A lysine stands out from one strand of the target, a desulfoferrodoxin ferrous iron-binding domain-containing protein from Nitrospirota. In the starting nanobody complex, two acidic and two aromatic binder side chains surround it. All structures and binding outcomes here are computed predictions, with nothing measured in an assay.

Target: MNRLSSRESPSALEQKHVPAIKAPDTVQAGAWFDVRINVGFMQEHPSTPEHWITKIKLLIDGSEAAESEFKKGGITSSNTVLSIKLASNARLEAIEHCNLHGTWISDPVDIKVT

Starting nanobody: EVKLVESGGGLVQPGGSLRLSCAASGSIFRIIFMGWYRQTPGKQRDLVADIINPGSFEYGDSVKGRFTISRDNTKNTVYLQMNSLKPEDTAVYYCYGEDWRRKKYWGQGTQVTVSS

Computed backbone of the complex, before any changes:
Amino acid sequence: MNRLSSRESPSALEQKHVPAIKAPDTVQAGAWFDVRINVGFMQEHPSTPEHWITKIKLLIDGSEAAESEFKKGGITSSNTVLSIKLASNARLEAIEHCNLHGTWISDPVDIKVT
Amino acid sequence: EVKLVESGGGLVQPGGSLRLSCAASGSIFRIIFMGWYRQTPGKQRDLVADIINPGSFEYGDSVKGRFTISRDNTKNTVYLQMNSLKPEDTAVYYCYGEDWRRKKYWGQGTQVTVSS
Repeated sequence: MNRLSSRESPSALEQKHVPAIKAPDTVQAGAWFDVRINVGFMQEHPSTPEHWITKIKLLIDGSEAAESEFKKGGITSSNTVLSIKLASNARLEAIEHCNLHGTWISDPVDIKVT
Repeated sequence: EVKLVESGGGLVQPGGSLRLSCAASGSIFRIIFMGWYRQTPGKQRDLVADIINPGSFEYGDSVKGRFTISRDNTKNTVYLQMNSLKPEDTAVYYCYGEDWRRKKYWGQGTQVTVSS
């Protein structure tokens, strides 16, 4: 599994493949909120019939919680929005699979639950 | 250190248009999320729009279909095209950015006033 190796000078491959997560820093327990996941975190990943992001998974505290599967290259984008609710503080991670460049995981995002 | 500079605010009649821009300067490490929030007196800042790249953006419900966000990564600049402006859009508009460490950066704000 690939991950960001240098935050100061990420490679082009890392810029296009490491997922970015946008979510609130703090949420209320039991309240629904959106988690937006985009591949990649600094550059747009291509989508062609030959080269695209085939899936994005959301992990909550290391466990797979939800998945978006993109079955057709060239017509699907490399992003998803997933609505979740949390009972207590949690760590989010996103995993994506590129059919040419393998599987990539984001840096963790910590959510405070009040 | 990252600095955000807004421009393009002003006074406009209802139904009019404005284009805001915000340039990021400082560290060569690119800000990942860029966007716009707005604030009326006595209220919290509300999301107007944000963007990572042309394929990943979000709008606040009250501006969908009227506002368009875009980003030029070669200039580290984000734009907000505001069409069909209403008096309810009157606010201070803040550029914001979020870097790879999730540190948030805010501009000083630009006033948009929609009135006859």

Numbering runs sequentially along each chain, not by an antibody scheme. Replacements are always in the binder, and each variant is compared with the template, the best design so far.

## Variant 1

Phe29 rests on target Pro10 and Met42, and Glu58 pairs with target Arg36. How do aspartate in place of Phe29 and tryptophan in place of Glu58 affect the bound state?

Its predicted stability hardly changes. Asp29 only grazes Met42, but Trp58 lies against Arg36 and binder Trp100 reaches target Leu4, perhaps offsetting the losses.

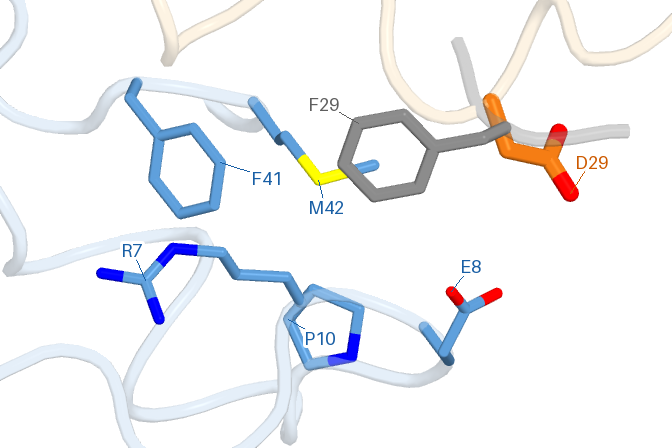
Aspartate in place of Phe29 near target Pro10 and Met42, with the old side chain gray, the new one orange and target residues blue. Here and below, any dashes link polar atoms that lie close in one sampled model; some don't hold up in repeat predictions, and the text doesn't count them.

## Variant 2

Phe29 touches target Pro10 and Met42, Asn53 meets target Glu44, and Arg102 contacts target Asp25 and Val109. Are histidine in place of Phe29, aspartate in place of Asn53 and leucine in place of Arg102 worth pursuing?

No, predicted binding is far worse, and no reliable pose emerges. Losing a salt bridge to Asp25 while putting an acid near Glu44 may contribute.

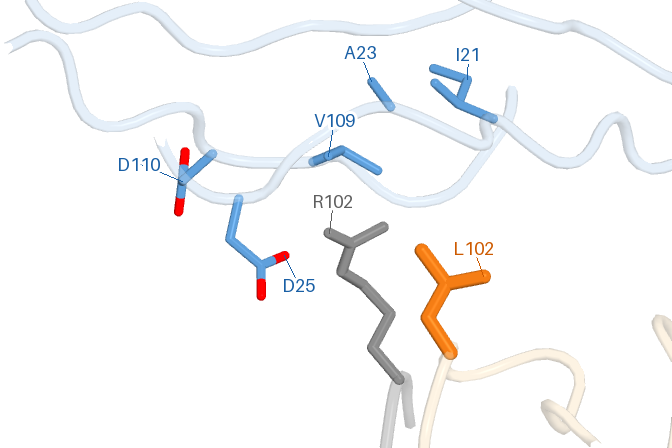
Leucine in place of Arg102, with target Asp25 and Val109.

## Variant 3

Ser56 touches target Asn38, Tyr96 hydrogen-bonds to target Lys22, and Arg102 pairs with target Asp25. Does binding get better or worse with arginine in place of Ser56, phenylalanine in place of Tyr96 and glutamate in place of Arg102?

Much worse, the prediction says, with the pose uncertain. Repulsion between Glu102 and Asp25 is one possible cause.

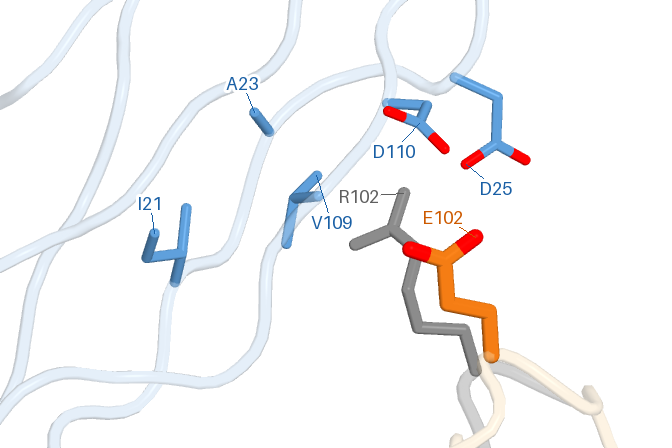
Glutamate in place of Arg102, overlaid on the template's pose beside target Asp25 and Val109.

## Variant 4

Arg30 has no lasting contact, and Phe57 just brushes target Arg36. What happens to predicted affinity with isoleucine in place of Arg30 and leucine in place of Phe57?

It holds about steady. Ile30 nestles against target Arg7, Pro10, Phe41 and Met42, while Leu57 remains peripheral. Binder Tyr96 and Glu98 lose their bonds to target Lys22, which may cancel the gain.

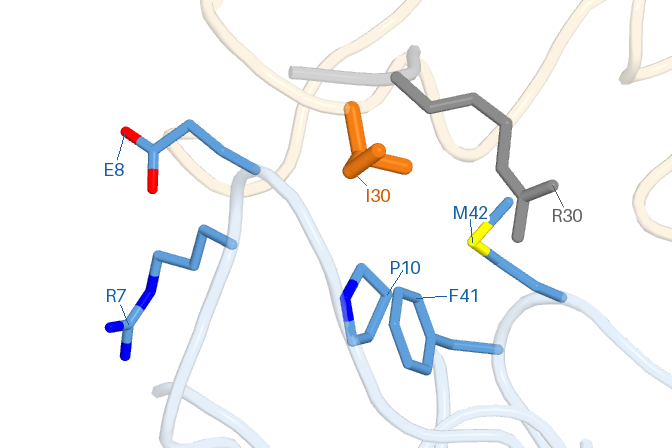
Isoleucine in place of Arg30 among target Arg7, Pro10, Phe41 and Met42, with the old binder overlaid on the new pose.

## Variant 5

Pro54 scarcely reaches target Glu44, and Trp100 lies on target Arg7. How do tyrosine in place of Pro54 and leucine in place of Trp100 change binding?

They boost predicted binding, and this becomes the template. Tyr54 hydrogen-bonds to the backbone of target Gly40 and covers that residue and Met42, Gln43 and Glu44. Leu100 finds target Phe41, a natural hydrophobic partner. Either or both could explain the gain.

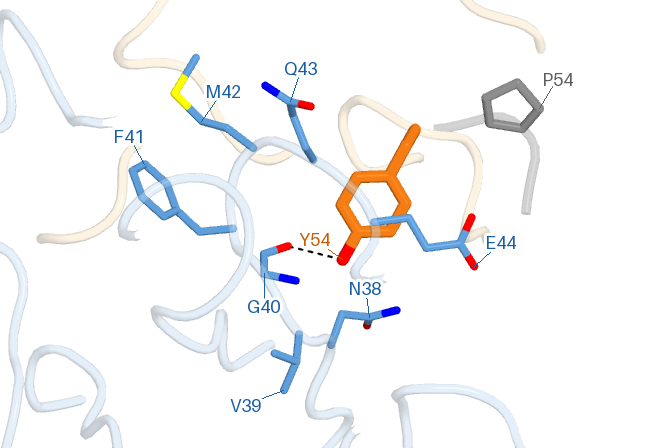
Tyrosine in place of Pro54 along target Gly40 to Glu44, with the old binder overlaid on the new pose.

## Variant 6

Tyr54 covers the target's Gly40 loop, and Leu100 touches target Phe41. What do asparagine in place of Tyr54 and phenylalanine in place of Leu100 do to the bound state?

It is strongly destabilised in the model. Asn54 keeps the backbone hydrogen bond but covers less of the loop, suggesting that the ring matters. Phe100 adds target Leu4 and Arg7, while binder Asp50 loses its salt bridge to target Lys22.

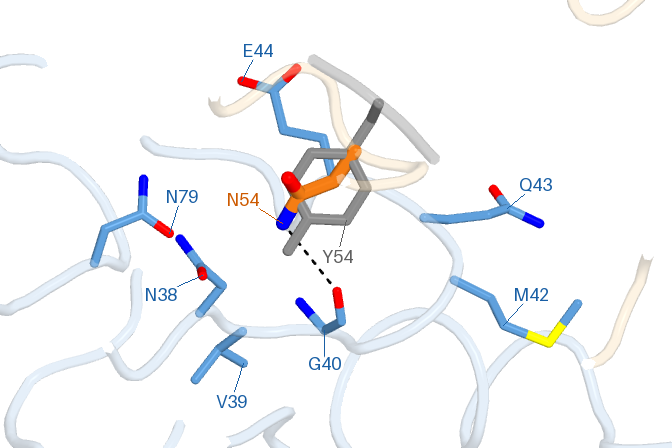
Asparagine in place of Tyr54, with target Gly40, Met42, Gln43 and Glu44.

## Variant 7

Asp50 forms salt bridges with target Lys22 and Arg36, and Phe57 skims the latter. Are tyrosine in place of Asp50 and glutamate in place of Phe57 worth pursuing?

No, this variant is predicted to bind far worse. Tyr50 leans on both basic residues, and Glu57 makes a backbone hydrogen bond with Arg36. These seem poor substitutes for charge pairing.

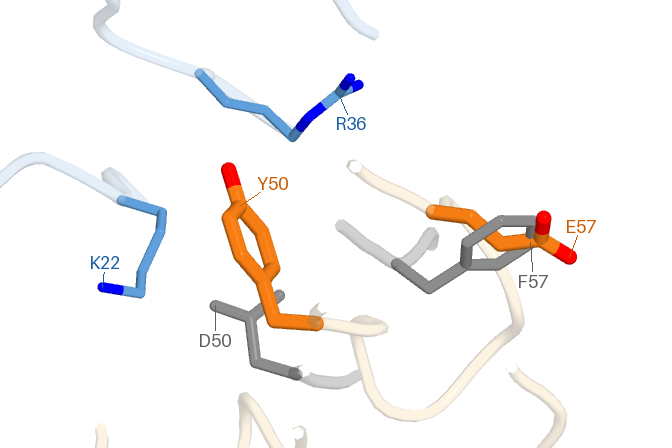
Tyrosine in place of Asp50 and glutamate in place of Phe57, with target Lys22 and Arg36.

## Variant 8

In this template Phe29 touches target Glu8, and Lys104 pairs with target Asp25. Is binding better or worse with asparagine in place of Phe29 and histidine in place of Lys104?

Worse, by prediction. His104 hydrogen-bonds to Asp25, but Asn29 finds no partner and binder Arg30 loses its salt bridge to Glu8. A looser hold on the target's N-terminal loop may be responsible.

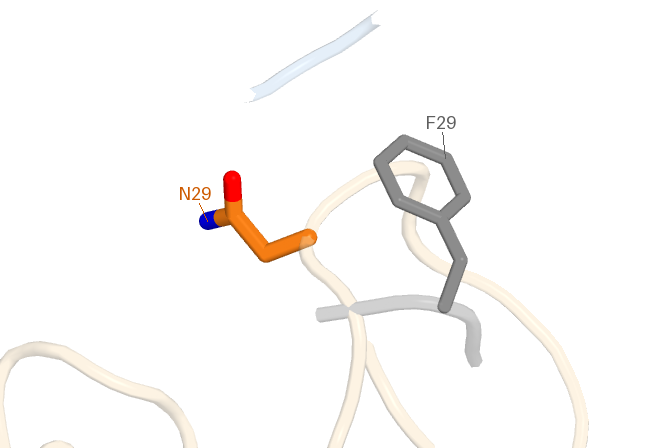
Asparagine in place of Phe29, with the old binder overlaid on the new pose and no target residue near enough to draw.

## Variant 9

Ile52 touches target Asn38, Leu100 meets target Phe41, and Arg102 grips target Asp25, Val109 and nearby backbone. How does predicted affinity respond to leucine in place of Ile52, glutamate in place of Leu100 and glycine in place of Arg102?

It falls sharply, leaving no dependable pose. Plausibly, a charge suits Phe41 poorly and glycine cannot supply the side-chain contacts at 102.

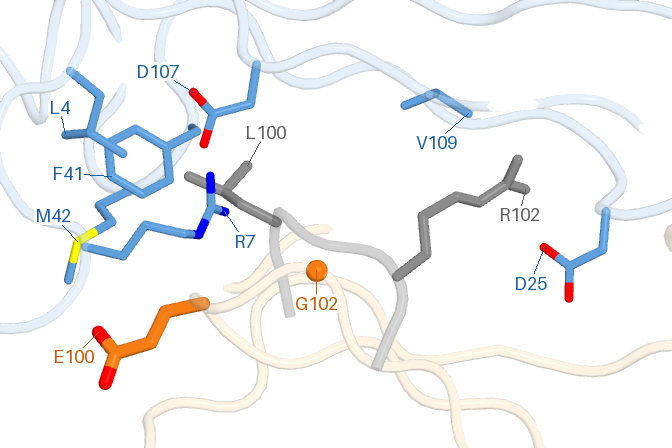
Glycine in place of Arg102 and glutamate in place of Leu100, with target Asp25, Phe41 and Val109.

## Variant 10

Asp50 pairs with target Lys22 and Arg36, and Tyr54 bonds to the backbone of target Gly40. What do tyrosine in place of Asp50 and phenylalanine in place of Tyr54 do to binding?

They erode predicted binding. Tyr50 merely rests on Lys22, and Phe54, lacking a hydroxyl, loses the hydrogen bond and retains only target Gln43 and Glu44. Both losses could matter.

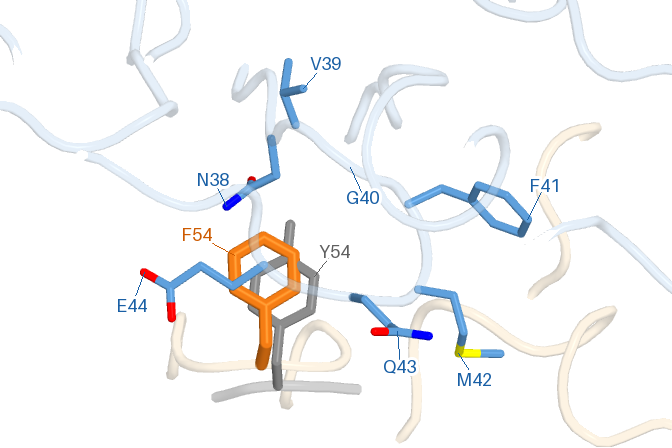
Phenylalanine in place of Tyr54 beside target Gly40 to Glu44.

## Variant 11

Tyr96 hydrogen-bonds to target Lys22, and Lys104 pairs with target Asp25. How does the bound state fare with asparagine in place of Tyr96 and histidine in place of Lys104?

It is essentially unaltered in the model. Asn96 loses contact and binder Asp50 parts from Lys22, while His104 touches and hydrogen-bonds to Asp25. Neither original side chain appears essential.

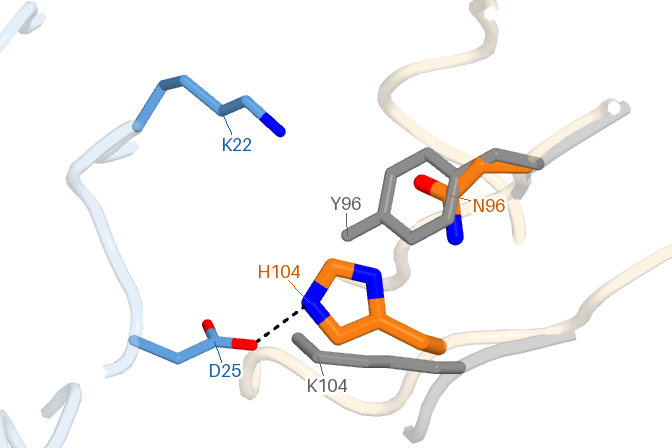
Histidine in place of Lys104 and asparagine in place of Tyr96, with target Lys22 and Asp25.

## Variant 12

Phe33 lies on target Ile21 and Lys22, and Asn53 now grazes target Phe41 and Met42. Are leucine in place of Phe33 and serine in place of Asn53 worth pursuing?

No, predicted binding is worse. Leu33 keeps only Lys22, and Ser53 makes glancing contacts. Binder Asp50 and Tyr54 lose their bonds to target Lys22 and Gly40, suggesting that the replacements unsettle their neighbours.

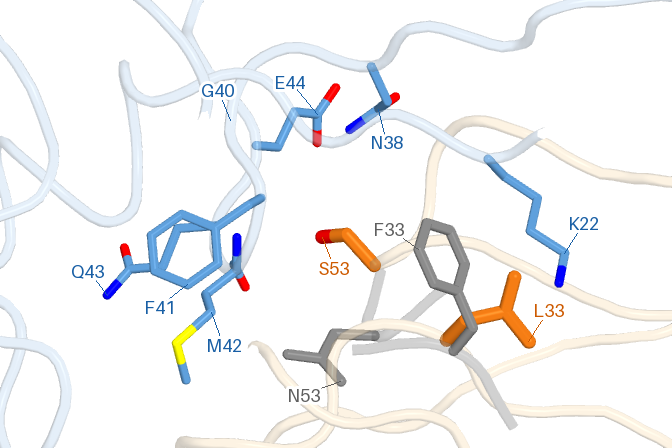
Serine in place of Asn53 and leucine in place of Phe33, with target Lys22, Phe41 and Met42.

## Variant 13

Arg30 pairs with target Glu8, Tyr54 covers the target's Gly40 loop, and Tyr96 bonds to target Lys22. Does binding improve or worsen with tyrosine in place of Arg30, asparagine in place of Tyr54 and leucine in place of Tyr96?

It is expected to worsen. Tyr30 reaches target Pro10 and Met42, but Asn54 and Leu96 hold nothing steadily. Since variant 11 tolerates losing Tyr96, Tyr54 looks the costlier loss.

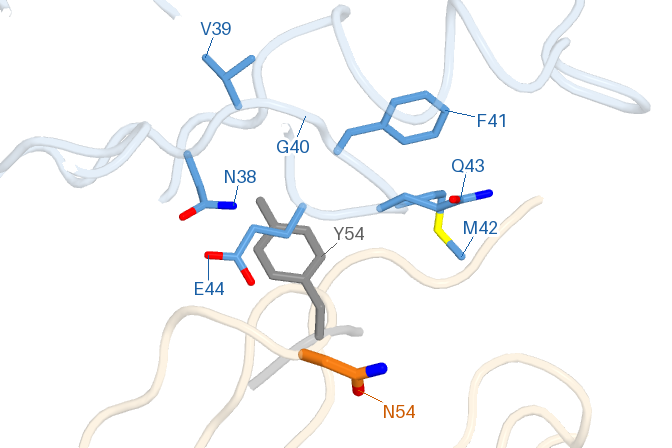
Asparagine in place of Tyr54 beside target Gly40 to Glu44.

## Variant 14

Phe33 and Glu98 both engage target Lys22, and Arg102 contacts target Asp25 and Val109. Where does predicted affinity go with glutamate in place of Phe33, tryptophan in place of Glu98 and tryptophan in place of Arg102?

It drops steeply, and the binder cannot be placed with confidence. Two bulky rings may crowd the interface, though no contacts are available to confirm this.

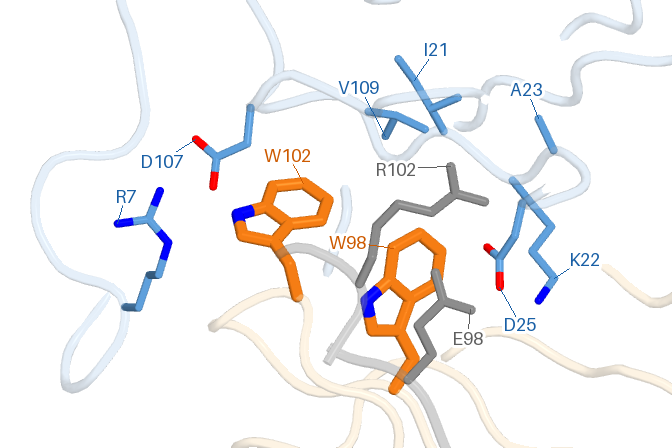
Tryptophans in place of Arg102 and Glu98, overlaid on the template's pose near target Lys22, Asp25 and Val109.

## Variant 15

Arg30, Glu98 and Arg102 form salt bridges with target Glu8, Lys22 and Asp25, respectively. How is binding changed by serine in place of Arg30, asparagine in place of Glu98 and asparagine in place of Arg102?

Predicted binding strengthens, and this becomes the template. Ser30 is free and Asn98 barely reaches the target. Asn102 keeps a hydrogen bond to the backbone of target Ala23 and touches target Val109, while binder Asn53 gains a bond to the backbone of target Phe41.

The contacts do not fully explain the gain, but those three salt bridges seem dispensable. Position 102 may need hydrogen bonding to backbone more than positive charge.

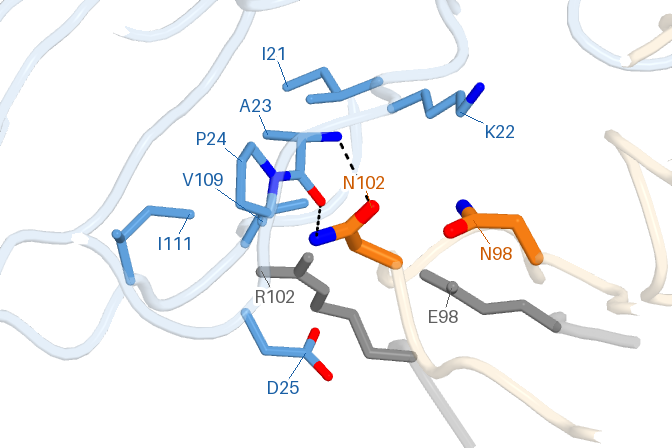
Asparagines in place of Arg102 and Glu98, with target Lys22, Ala23 and Val109.

## Variant 16

Asn53 bonds to the backbone of target Phe41 and touches target Met42, while Gly55 has no regular partner. What is the impact on the bound state of tyrosine in place of Asn53 and arginine in place of Gly55?

The model finds it stabilised, making this the template. Tyr53 rests on Met42, and Arg55 and binder Tyr54 both hydrogen-bond to target Asn38. Binder Phe57 settles onto target Lys22 and Arg36. Together these probably outweigh the lost backbone bond and binder Asp50's lost bridge to Arg36.

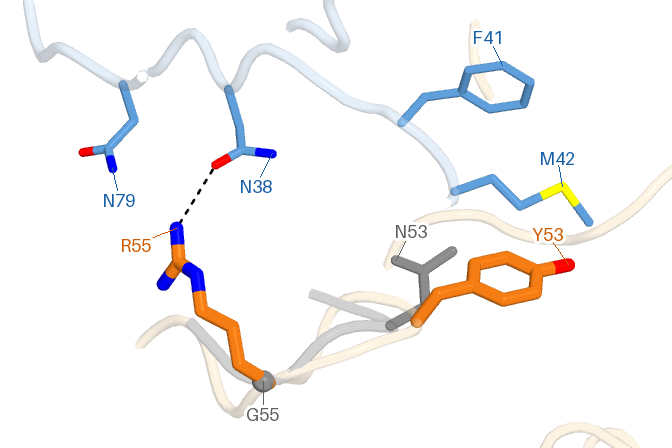
Tyrosine in place of Asn53 and arginine in place of Gly55, with target Asn38, Phe41 and Met42.

## Variant 17

Ile31 makes no lasting contact, while Phe57 and Glu58 both engage target Lys22 and Arg36. Are leucine in place of Ile31, isoleucine in place of Phe57 and glycine in place of Glu58 worth pursuing?

Not for predicted binding, which is about unchanged. Leu31 and Gly58 have no partners, and Ile57 keeps only Arg36. Binder Arg55 trades target Asn38 for a salt bridge with target Glu44, possibly compensating.

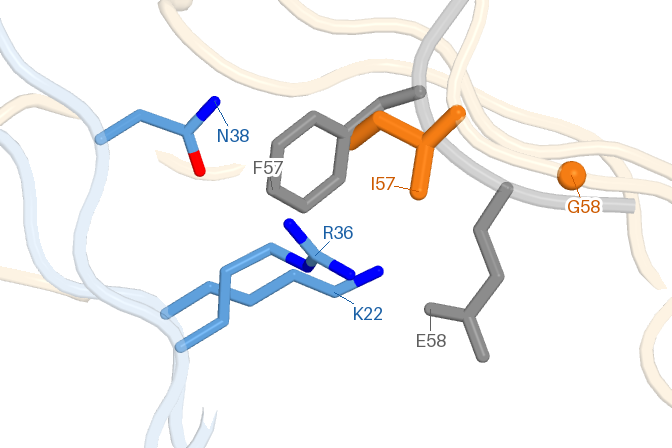
Isoleucine in place of Phe57 and glycine in place of Glu58, with target Lys22, Arg36 and Asn38.

## Variant 18

Ile31 is unengaged, and Phe57 spans target Lys22, Arg36 and Asn38. Is binding better or worse with just leucine in place of Ile31 and isoleucine in place of Phe57?

Most likely neither, according to the prediction. Ile57 again keeps Arg36, and binder Arg55 again turns to target Glu44. Only Glu58 separates this variant from the previous one, so it seems to add little in this setting.

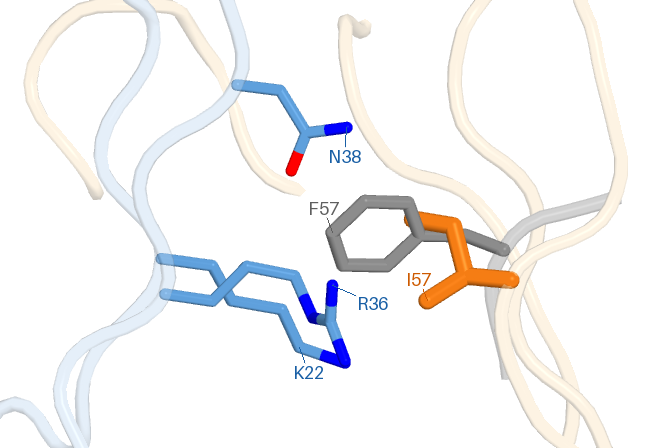
Isoleucine in place of Phe57, with target Lys22, Arg36 and Asn38.

## Variant 19

Ser56 now lacks a steady contact, and Glu58 pairs with target Lys22 and Arg36. How does predicted affinity change with valine in place of Ser56 and glycine in place of Glu58?

It falls. Neither new residue holds the target, and binder Phe57 slips off Lys22. Since variant 17 tolerates glycine, valine or the combination may be responsible, perhaps by reshaping the binder's loop.

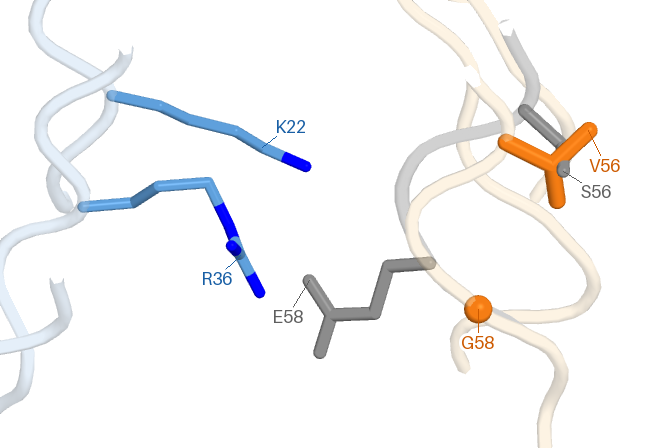
Glycine in place of Glu58 and valine in place of Ser56, with target Lys22 and Arg36.

## What this target wants

The best design is variant 16, which also carries the replacements of variants 5 and 15. It has a confidently modelled interface and far better predicted binding than the start.

Final nanobody: EVKLVESGGGLVQPGGSLRLSCAASGSIFSIIFMGWYRQTPGKQRDLVADIIYYRSFEYGDSVKGRFTISRDNTKNTVYLQMNSLKPEDTAVYYCYGNDLRNKKYWGQGTQVTVSS

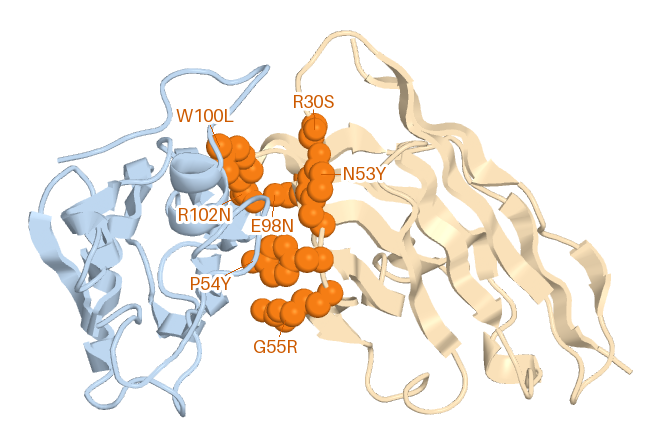
The whole final complex, target pale blue and binder pale orange, with side chains that differ from the start as orange spheres.

The predictions favor tyrosine at binder position 54, offering both a ring and a hydrogen bond to the target loop from Gly40 to Glu44. Nearby, they favor Tyr53 on target Met42, Arg55 reaching target Asn38 or Glu44, and hydrophobic Ile32 and Leu100 on target Phe41. Around target Lys22 they favor an acid at 50 and an aromatic ring at 33. At 102, asparagine or arginine can bond to the backbone of target Ala23, while lysine or histidine at 104 serves target Asp25.

Binder positions 31, 57, 58 and 96 look more forgiving, depending on their neighbours. The predictions argue against tyrosine at 50, against giving up Tyr54, and against leucine, glutamate, glycine or tryptophan at 102. All of these are tested only alongside other replacements, so each individual effect remains an inference.